# An antibody Fv against a helix and strand of Fmp46p

The binder covers a patch of Fmp46p, from Zygosaccharomyces, made of one face of a helix, a neighboring strand and nearby loops. The patch mixes charged side chains with exposed leucines. All structures and binding effects described here come from computation, not experiment.

Target: MSLFRSLQHQPRVITLFTHSLQQNSSQRILESLRANTSGEFKLELVSKFPTLDQLRYMQSVNPTILLAQVPNVKSLLAKPSHDSIFHSELEKCVKGGQWNPSSSMWVDWEKQRMGNERYE

Starting design: VH: QVQLQQSGTELMRPGASVKISCKAFGYTPTYNLINWMKQRPGQGLDWIGYIIIEIGTATNNRKFKGKATLTVDRSSSTAYMELSSLTSEDSAVYYCARDTITRPGFIYWGQGTLVTVSA VL: DIVLTQSPTYLAVSLGQRATISCRASESLDKNGSKLLHWYQQKPGQPPKLLIYRASTLASGIPARFSGSGSRTDFTLTINPVETDDVATYYCQQLSITSATFGSGTKLEIK

Folding the sequences together gives this model.
């Protein structure tokens, strides 16, 4: 699914990228989303590695947070979009060192915001 | 018209296993967390855990680890709880209840399933 | 593990008077701008019914004579005025993504 389609056809999507819903980072993010009474949004829980287009977007939004979550992001941005990493399960990416297991990452696509701490 | 329908009364012997169901009716556009509670006669409610119907991920209370196993059949929107190695301490009414990530609190409950374990 | 202590265990109140039920948590339930404390009513042979969520918000279809207040570790359910339909057991609940805990319960009776 392209980033353009996500932004146009959904009222407002917030995506949580996590290899495990049980980890503390994911739990804090989910609780903060649950506490948000002002926003109407669709939650998307994703256990797969971001696509290249999504990585490029995240790099433009907050490269510091992206680097913390994806240590080798620079080399990944140079890969072709069909590279197998962009279809991989995050649990496997943890084992390969491509995904930081101590954090997770939320993206608010329409508002062009992202974080690895509570949503605010 | 959101509803949760539980399976019927179970009369069991010690050492057996039992699997009870909770079928969810009604469309919701968000994730459904089916929670399970145990209530012994004249006592309060013990939370067992939940399973997310749409993705099959479960979270269990440590107190029930090894006792209760939560599963789901996504095609029928049915959550299951299996109780293993039954003893008289497992005799209770078991409830399922629905929670969602965006609206906390158990608004929708199943009618309860009585499990009786006797020699 | 979060422990919820309700008081009193038994409460007898005259018809038309005010009933007050307390719930104390072993740790703060104020998290991420929300209060993770909810109240339920349960009558014999029935599942619990949600009365109040997030400490003070009245659930749909619940009469305004029910109200909730409190923060952090100390929470209160108030029924005013008490009616005969209110004879039931009341439970507070901590509910998060990781766990849920119910209080020990308060049985309300009419004097």
């Amino acid at each position: 699914m392209s980033l353009f389609r996500s932004l146009q056809h959904q009222p407002r999507v917030i995506t949580l990228f996590t290899h495990s819903l049980q980890q503390n980072s994911s739990q804090r993010i989910l609780e903060s989303l649950r506490a948000n009474t002002s926003g109407e949004f669709k939650l998307e829980l994703v256990s797969k590695f971001p696509t290249l287009d999504q990585l490029r977007y995240m790099q433009s939004v907050n490269p510091t947070i992206l680097l913390a979550q994806v240590p080798n992001v620079k080399s990944l941005l140079a890969k072709p979009s069909h590279d197998s990493i962009f279809h991989s399960e995050l649990e496997k990416c943890v084992k390969g060192g491509q995904w930081n297991p101590s954090s997770s990452m939320w993206v608010d696509w329409e508002k062009q915001r992202m974080g690895n701490e509570r949503y605010e | 018209q959101v509803q949760l329908q539980q399976s019927g009364t179970e009369l069991m012997r010690p050492g057996a296993s039992v699997k009870i169901s909770c079928k969810a009716f009604g469309y919701t556009p968000t994730y459904n967390l089916i929670n399970w509670m145990k209530q012994r006669p004249g006592q309060g409610l013990d939370w067992i855990g939940y399973i997310i119907i749409e993705i099959g991920t479960a979270t269990n209370n440590r107190k029930f680890k090894g006792k209760a196993t939560l599963t789901v059949d996504r095609s029928s929107s049915t959550a299951y709880m299996e109780l293993s190695s039954l003893t008289s301490e497992d005799s209770a009414v078991y409830y399922c209840a629905r929670d969602t990530i965006t609206r906390p609190g158990f608004i929708y409950w199943g009618q309860g399933t009585l499990v009786t374990v006797s020699a | 593990d979060i422990v919820l202590t309700q008081s009193p265990t038994y409460l007898a109140v005259s018809l038309g008077q005010r009933a007050t039920i307390s719930c104390r948590a072993s740790e703060s339930l104020d998290k991420n701008g929300s209060k993770l404390l909810h109240w339920y009513q349960q009558k014999p042979g029935q599942p619990p019914k949600l009365l109040i969520y997030r400490a003070s918000t009245l659930a749909s279809g619940i009469p305004a004579r029910f109200s909730g207040s409190g923060s952090r570790t100390d929470f209160t359910l108030t029924i005013n005025p008490v009616e005969t339909d209110d004879v039931a057991t009341y439970y507070c609940q901590q509910l998060s993504i990781t766990s849920a805990t119910f209080g020990s319960g308060t049985k309300l009776e009419i004097k």

Numbering is sequential along each chain. Binder residues are marked VH or VL, and unmarked residues in contacts are the target's.

At the start, VL CDR1 and CDR3 lie along the target's helix, around Glu31. VH Asp99 forms a salt bridge with Arg34, VH Tyr31 and Ile101 reach the strand at Leu43 and Leu45, and VH CDR2 meets the loop at Leu21 and Gln22.

## The CDR3 loops at the helix

What happens on changing VH proline 104 to alanine and VL leucine 95 to tyrosine? This is predicted to weaken binding greatly, and the starting design stays. Both original residues only graze Arg34, yet the mutant has no reliable docked arrangement. Losing proline's rigidity or adding tyrosine's bulk might disturb the loops, but the two effects cannot be separated.

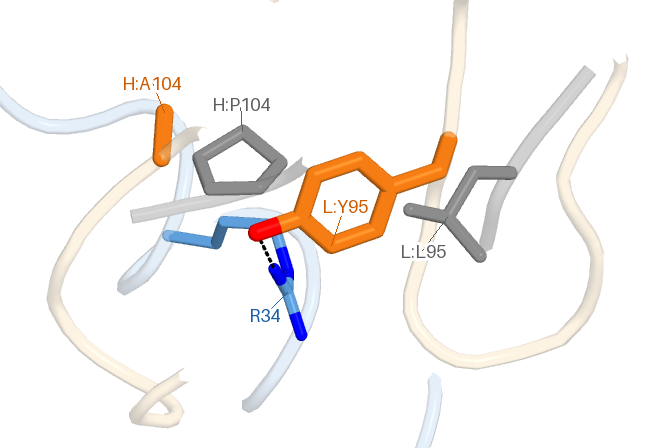
VH proline 104 to alanine and VL leucine 95 to tyrosine are shown with target Arg34, with old side chains gray, new ones orange and target residues blue. These views use one predicted model apiece and draw its polar contacts as dashes; some don't hold up in repeat predictions, and the text doesn't count them.

How does VL isoleucine 97 to tyrosine fare? Computed binding goes down sharply, and the substitution is dropped. The isoleucine rests against Leu30, Glu31 and Arg34, and its backbone hydrogen-bonds to Glu31. With tyrosine, the binder cannot be placed with confidence, suggesting that the ring is too large for this spot.

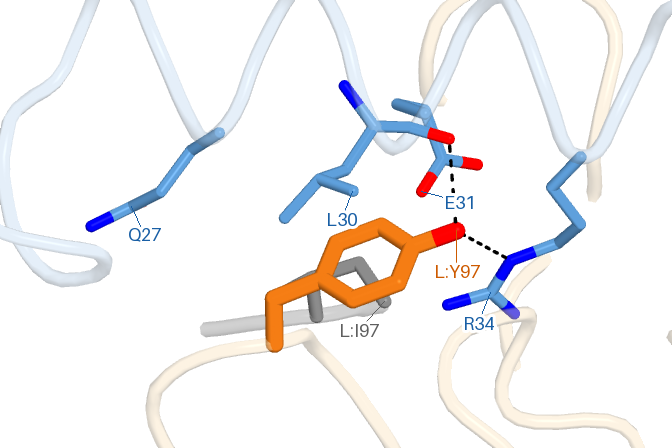
VL isoleucine 97 to tyrosine is shown with target Gln27, Leu30, Glu31 and Arg34.

## VL CDR1 beside the helix

What comes of VL glycine 33 to alanine? Predicted binding is essentially unchanged, so glycine stays. It brushes Ala35, whereas alanine makes no lasting contact. Gains elsewhere, including a hydrogen bond from VL Ser34 to the Ala35 backbone, may offset losses such as that from VH Thr59 to Gln22.

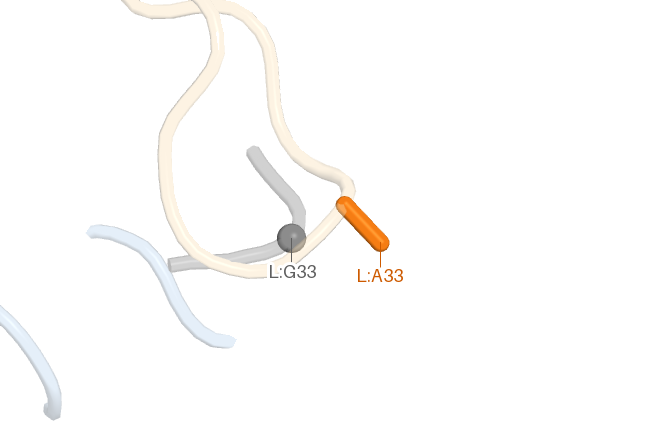
VL glycine 33 to alanine is shown with the old binder laid onto the new pose and no target residue near enough to draw.

What does VL asparagine 32 to tyrosine do? It is predicted to strengthen binding, and this mutant becomes the best design so far. Asparagine touches Glu31 and Ser32, while tyrosine keeps both and extends to Arg28 and Arg118. A broad aromatic ring plausibly suits the long side chains and flat charged groups of arginines. VL Leu36 also meets Glu31, although the VH Ile101 backbone loses its hydrogen bond to Arg34.

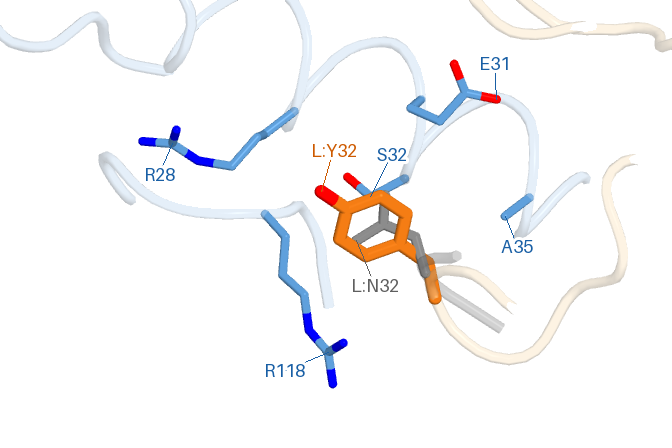
VL asparagine 32 to tyrosine is shown with target Arg28, Glu31, Ser32, Ala35 and Arg118.

With VL Tyr32 in place, what about VL serine 34 to asparagine? The substitution is computed to be unfavorable and is set aside. Either residue sits against Ala35, so the larger amide gains no new partner. VL Leu36 slips off Glu31, but the contacts offer no clear explanation.

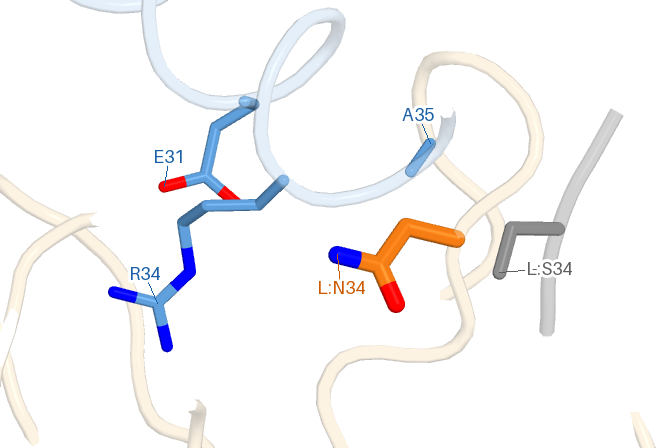
VL serine 34 to asparagine is shown with target Glu31, Arg34 and Ala35.

## The strand and the helix flank

What follows from changing both VH tyrosine 31 and VH isoleucine 101 to threonine? The pair is predicted to diminish binding and is not kept. VH Tyr31 covers Leu43 and Leu45 and hydrogen-bonds to the Leu45 backbone, while its replacement merely touches Leu45. At VH 101, threonine keeps Leu43 but loses Leu30, and VL Ile97 also loses its packing against Glu31. Short, polar side chains probably cover these leucines poorly, though neither substitution can be blamed individually.

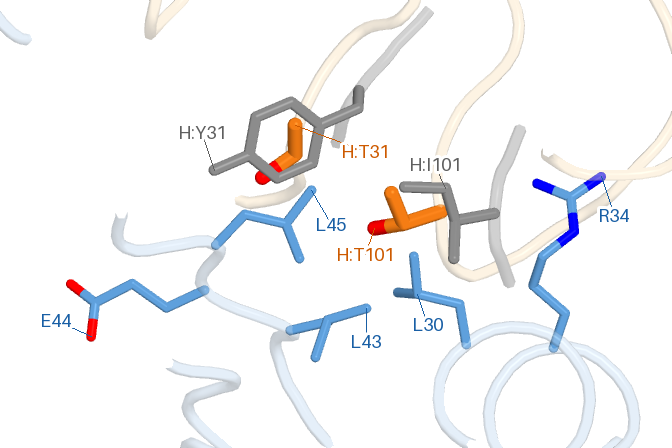
VH tyrosine 31 to threonine and VH isoleucine 101 to threonine are shown with target Leu30, Arg34, Leu43, Glu44 and Leu45.

How do VL serine 34 to histidine and VL leucine 95 to proline perform together? Computed binding goes down, and both are discarded. Histidine keeps serine's contact with Ala35 and adds a hydrogen bond to its backbone. Proline still skims Arg34 but no longer Glu31. VL Ser96 gains a hydrogen bond to Glu31 and VL Tyr32 reaches Ala35, while VL Leu36 leaves Glu31. These contacts do not account for the decline, and added hydrogen bonds evidently guarantee nothing.

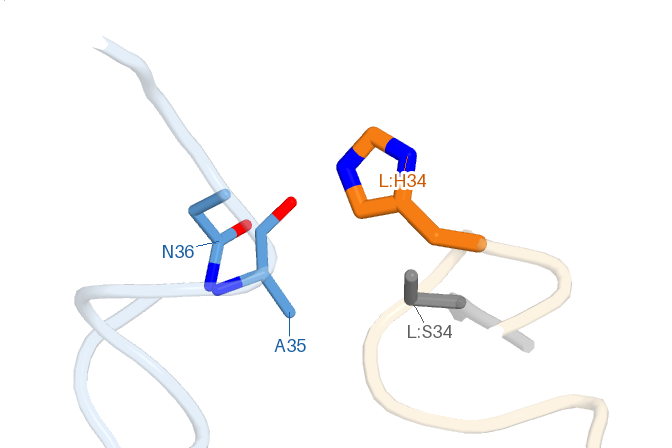
VL serine 34 to histidine is shown with target Ala35 and Asn36.

What is the effect of VL tyrosine 32 to isoleucine? It is predicted to weaken binding severely, so tyrosine remains. Isoleucine holds on to Ser32 and Arg118 but gives up Arg28 and Glu31. Hydrophobicity alone seems insufficient here: tyrosine's reach and flat shape probably let it span a polar surface that neither asparagine nor isoleucine covers.

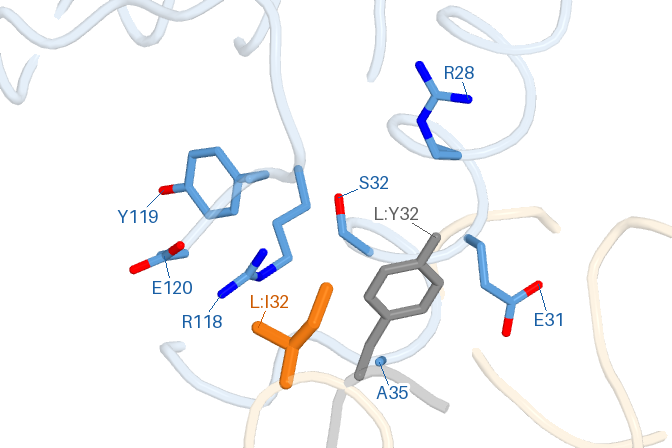
VL tyrosine 32 to isoleucine is shown with target Arg28, Glu31, Ser32, Ala35, Arg118, Tyr119 and Glu120.

## The VH rim and VL CDR3

Where does VH proline 29 to valine lead? Computed binding holds about level, and proline is retained. This CDR1 residue lies only lightly against Lys42, and valine finds no steady partner, as fits a peripheral position. Elsewhere, VL Tyr32 gains Ala35 and VL Leu36 loses Glu31.

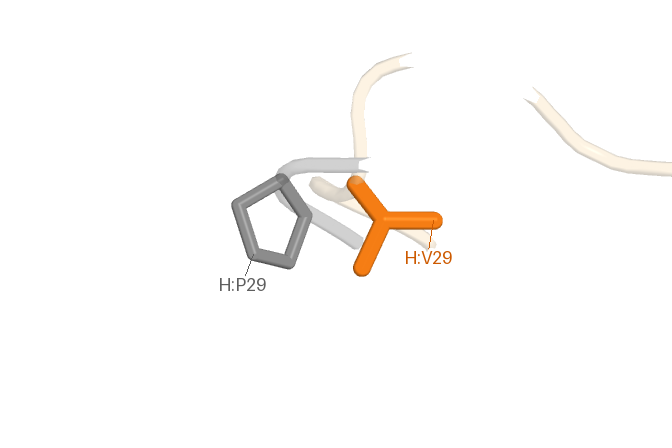
VH proline 29 to valine is shown with no target residue near enough to draw.

And VH arginine 103 to lysine, in CDR3? The swap is computed to be neutral and is not adopted. Arginine has only marginal contact with Arg34, and lysine keeps the positive charge without settling on any target residue.

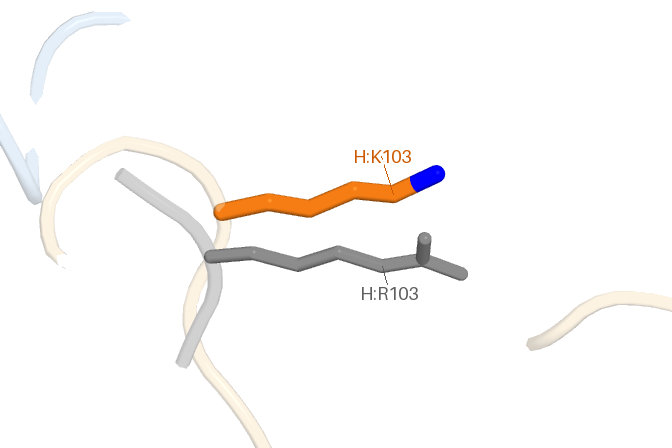
VH arginine 103 to lysine is shown with no target residue within drawing range.

What results from VH proline 29 to methionine with VL serine 96 to proline? This mutant is computed to be unfavorable, leaving the best design so far unchanged. Methionine trades a faint contact with Lys42 for packing against Pro11. The new proline grazes Glu31, as serine does, and also Gln27. The VH Ile101 backbone regains its hydrogen bond to Arg34, but VL Ser34 leaves Ala35. Proline may strain VL CDR3, although the cost could come from either substitution.

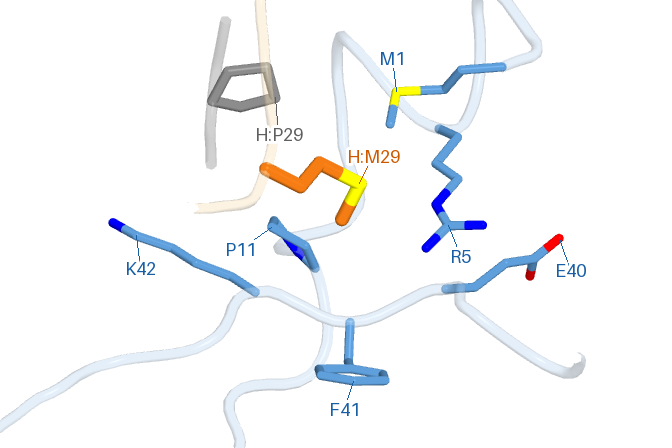
VH proline 29 to methionine is shown with target Met1, Arg5, Pro11, Glu40, Phe41 and Lys42.

What about VL isoleucine 97 to leucine? It is predicted to diminish binding, so isoleucine stays. Leucine preserves the contact with Leu30 and the backbone hydrogen bond to Glu31, but its packing shifts from Glu31 to Arg34. Since both this isomer and tyrosine fare worse, the site appears sensitive to shape as well as size.

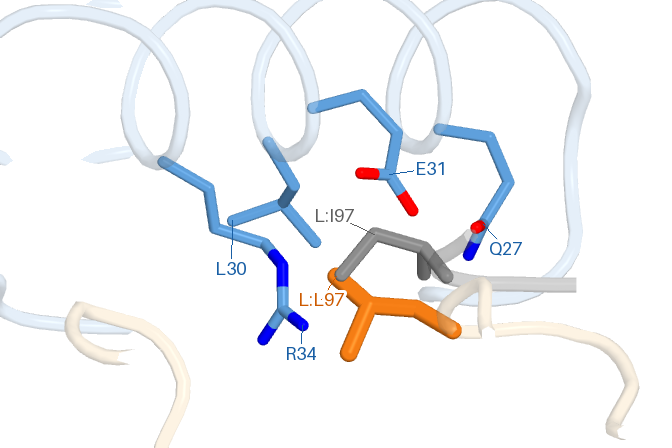
VL isoleucine 97 to leucine is shown with target Gln27, Leu30, Glu31 and Arg34.

## Around the target's glutamates

How does the design respond to VL lysine 31 to leucine? Computed binding goes up, making this the best design so far. Lysine scarcely reaches Ala35 and forms no salt bridge with Glu31. Leucine lies against Glu31, while VL Leu36 releases it. The nonpolar part of a glutamate side chain can support such packing, which may be worth more than an unpaired charge.

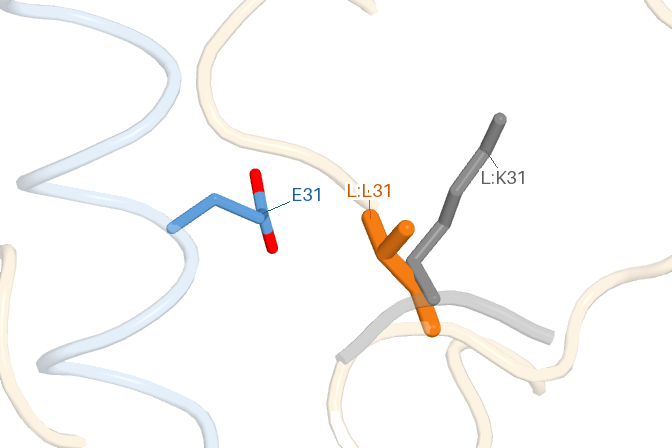
VL lysine 31 to leucine is shown with target Glu31.

What happens when VH arginine 103 to lysine is combined with VH glycine 105 to lysine? The pair is predicted to boost binding and is carried forward. Both original residues sit at the fringe of Arg34. Now VH Lys103 forms a salt bridge with Glu40, while VH Lys105 has no stable target contact. The VH Ile101 backbone recovers its hydrogen bond to Arg34, and VL Ile97 packs against Gln27 and Arg34 instead of Glu31. Because VH Lys103 alone is neutral in the earlier design, VH Lys105 may help by reshaping the loop, but it is never tested separately.

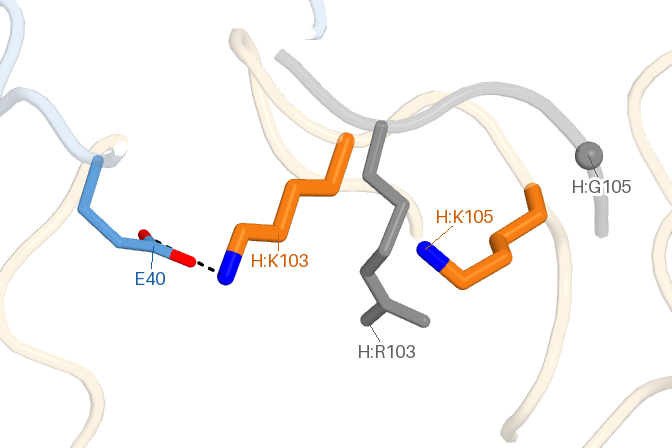
VH arginine 103 to lysine and VH glycine 105 to lysine are shown with target Glu40.

## The whole interface

The best design overall carries VL Leu31, VL Tyr32, VH Lys103 and VH Lys105. Its predicted binding is far stronger than the starting design's, and its interface is modelled with confidence.

Final design: VH: QVQLQQSGTELMRPGASVKISCKAFGYTPTYNLINWMKQRPGQGLDWIGYIIIEIGTATNNRKFKGKATLTVDRSSSTAYMELSSLTSEDSAVYYCARDTITKPKFIYWGQGTLVTVSA VL: DIVLTQSPTYLAVSLGQRATISCRASESLDLYGSKLLHWYQQKPGQPPKLLIYRASTLASGIPARFSGSGSRTDFTLTINPVETDDVATYYCQQLSITSATFGSGTKLEIK

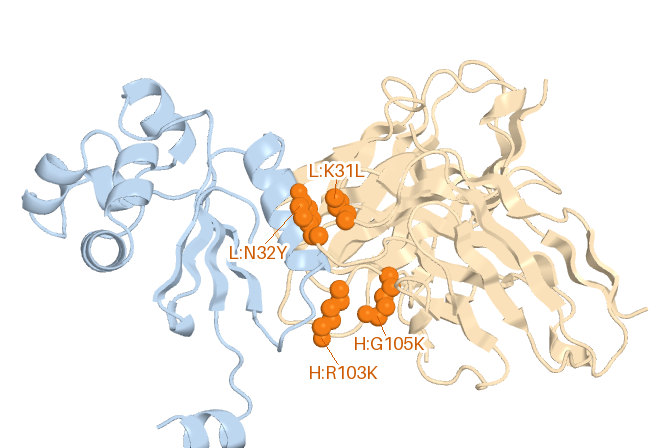
The final complex is shown with the target pale blue, the binder pale orange and the side chains that differ from the start as orange spheres.

Along the target's helix, the predictions favor tyrosine at VL 32 over Glu31, Ser32 and Arg118, leucine at VL 31 against Glu31, isoleucine at VL 97 beside Leu30, and a small serine at VL 34 next to Ala35. Target Arg34 is held by the charge of VH Asp99 and by hydrogen bonds involving the VH CDR3 backbone and VL Arg54, though neither VH Asp99 nor VL Arg54 is varied. Toward the strand, the predictions favor keeping the large side chains of VH Tyr31 and Ile101 on the target's leucines. They also favor lysines at VH 103 and 105 together, with the former reaching Glu40.

The predictions argue against isoleucine at VL 32, tyrosine or leucine at VL 97, asparagine at VL 34, and paired threonines at VH 31 and 101. They also suggest caution with adding or removing CDR3 prolines, although those substitutions appear only alongside others.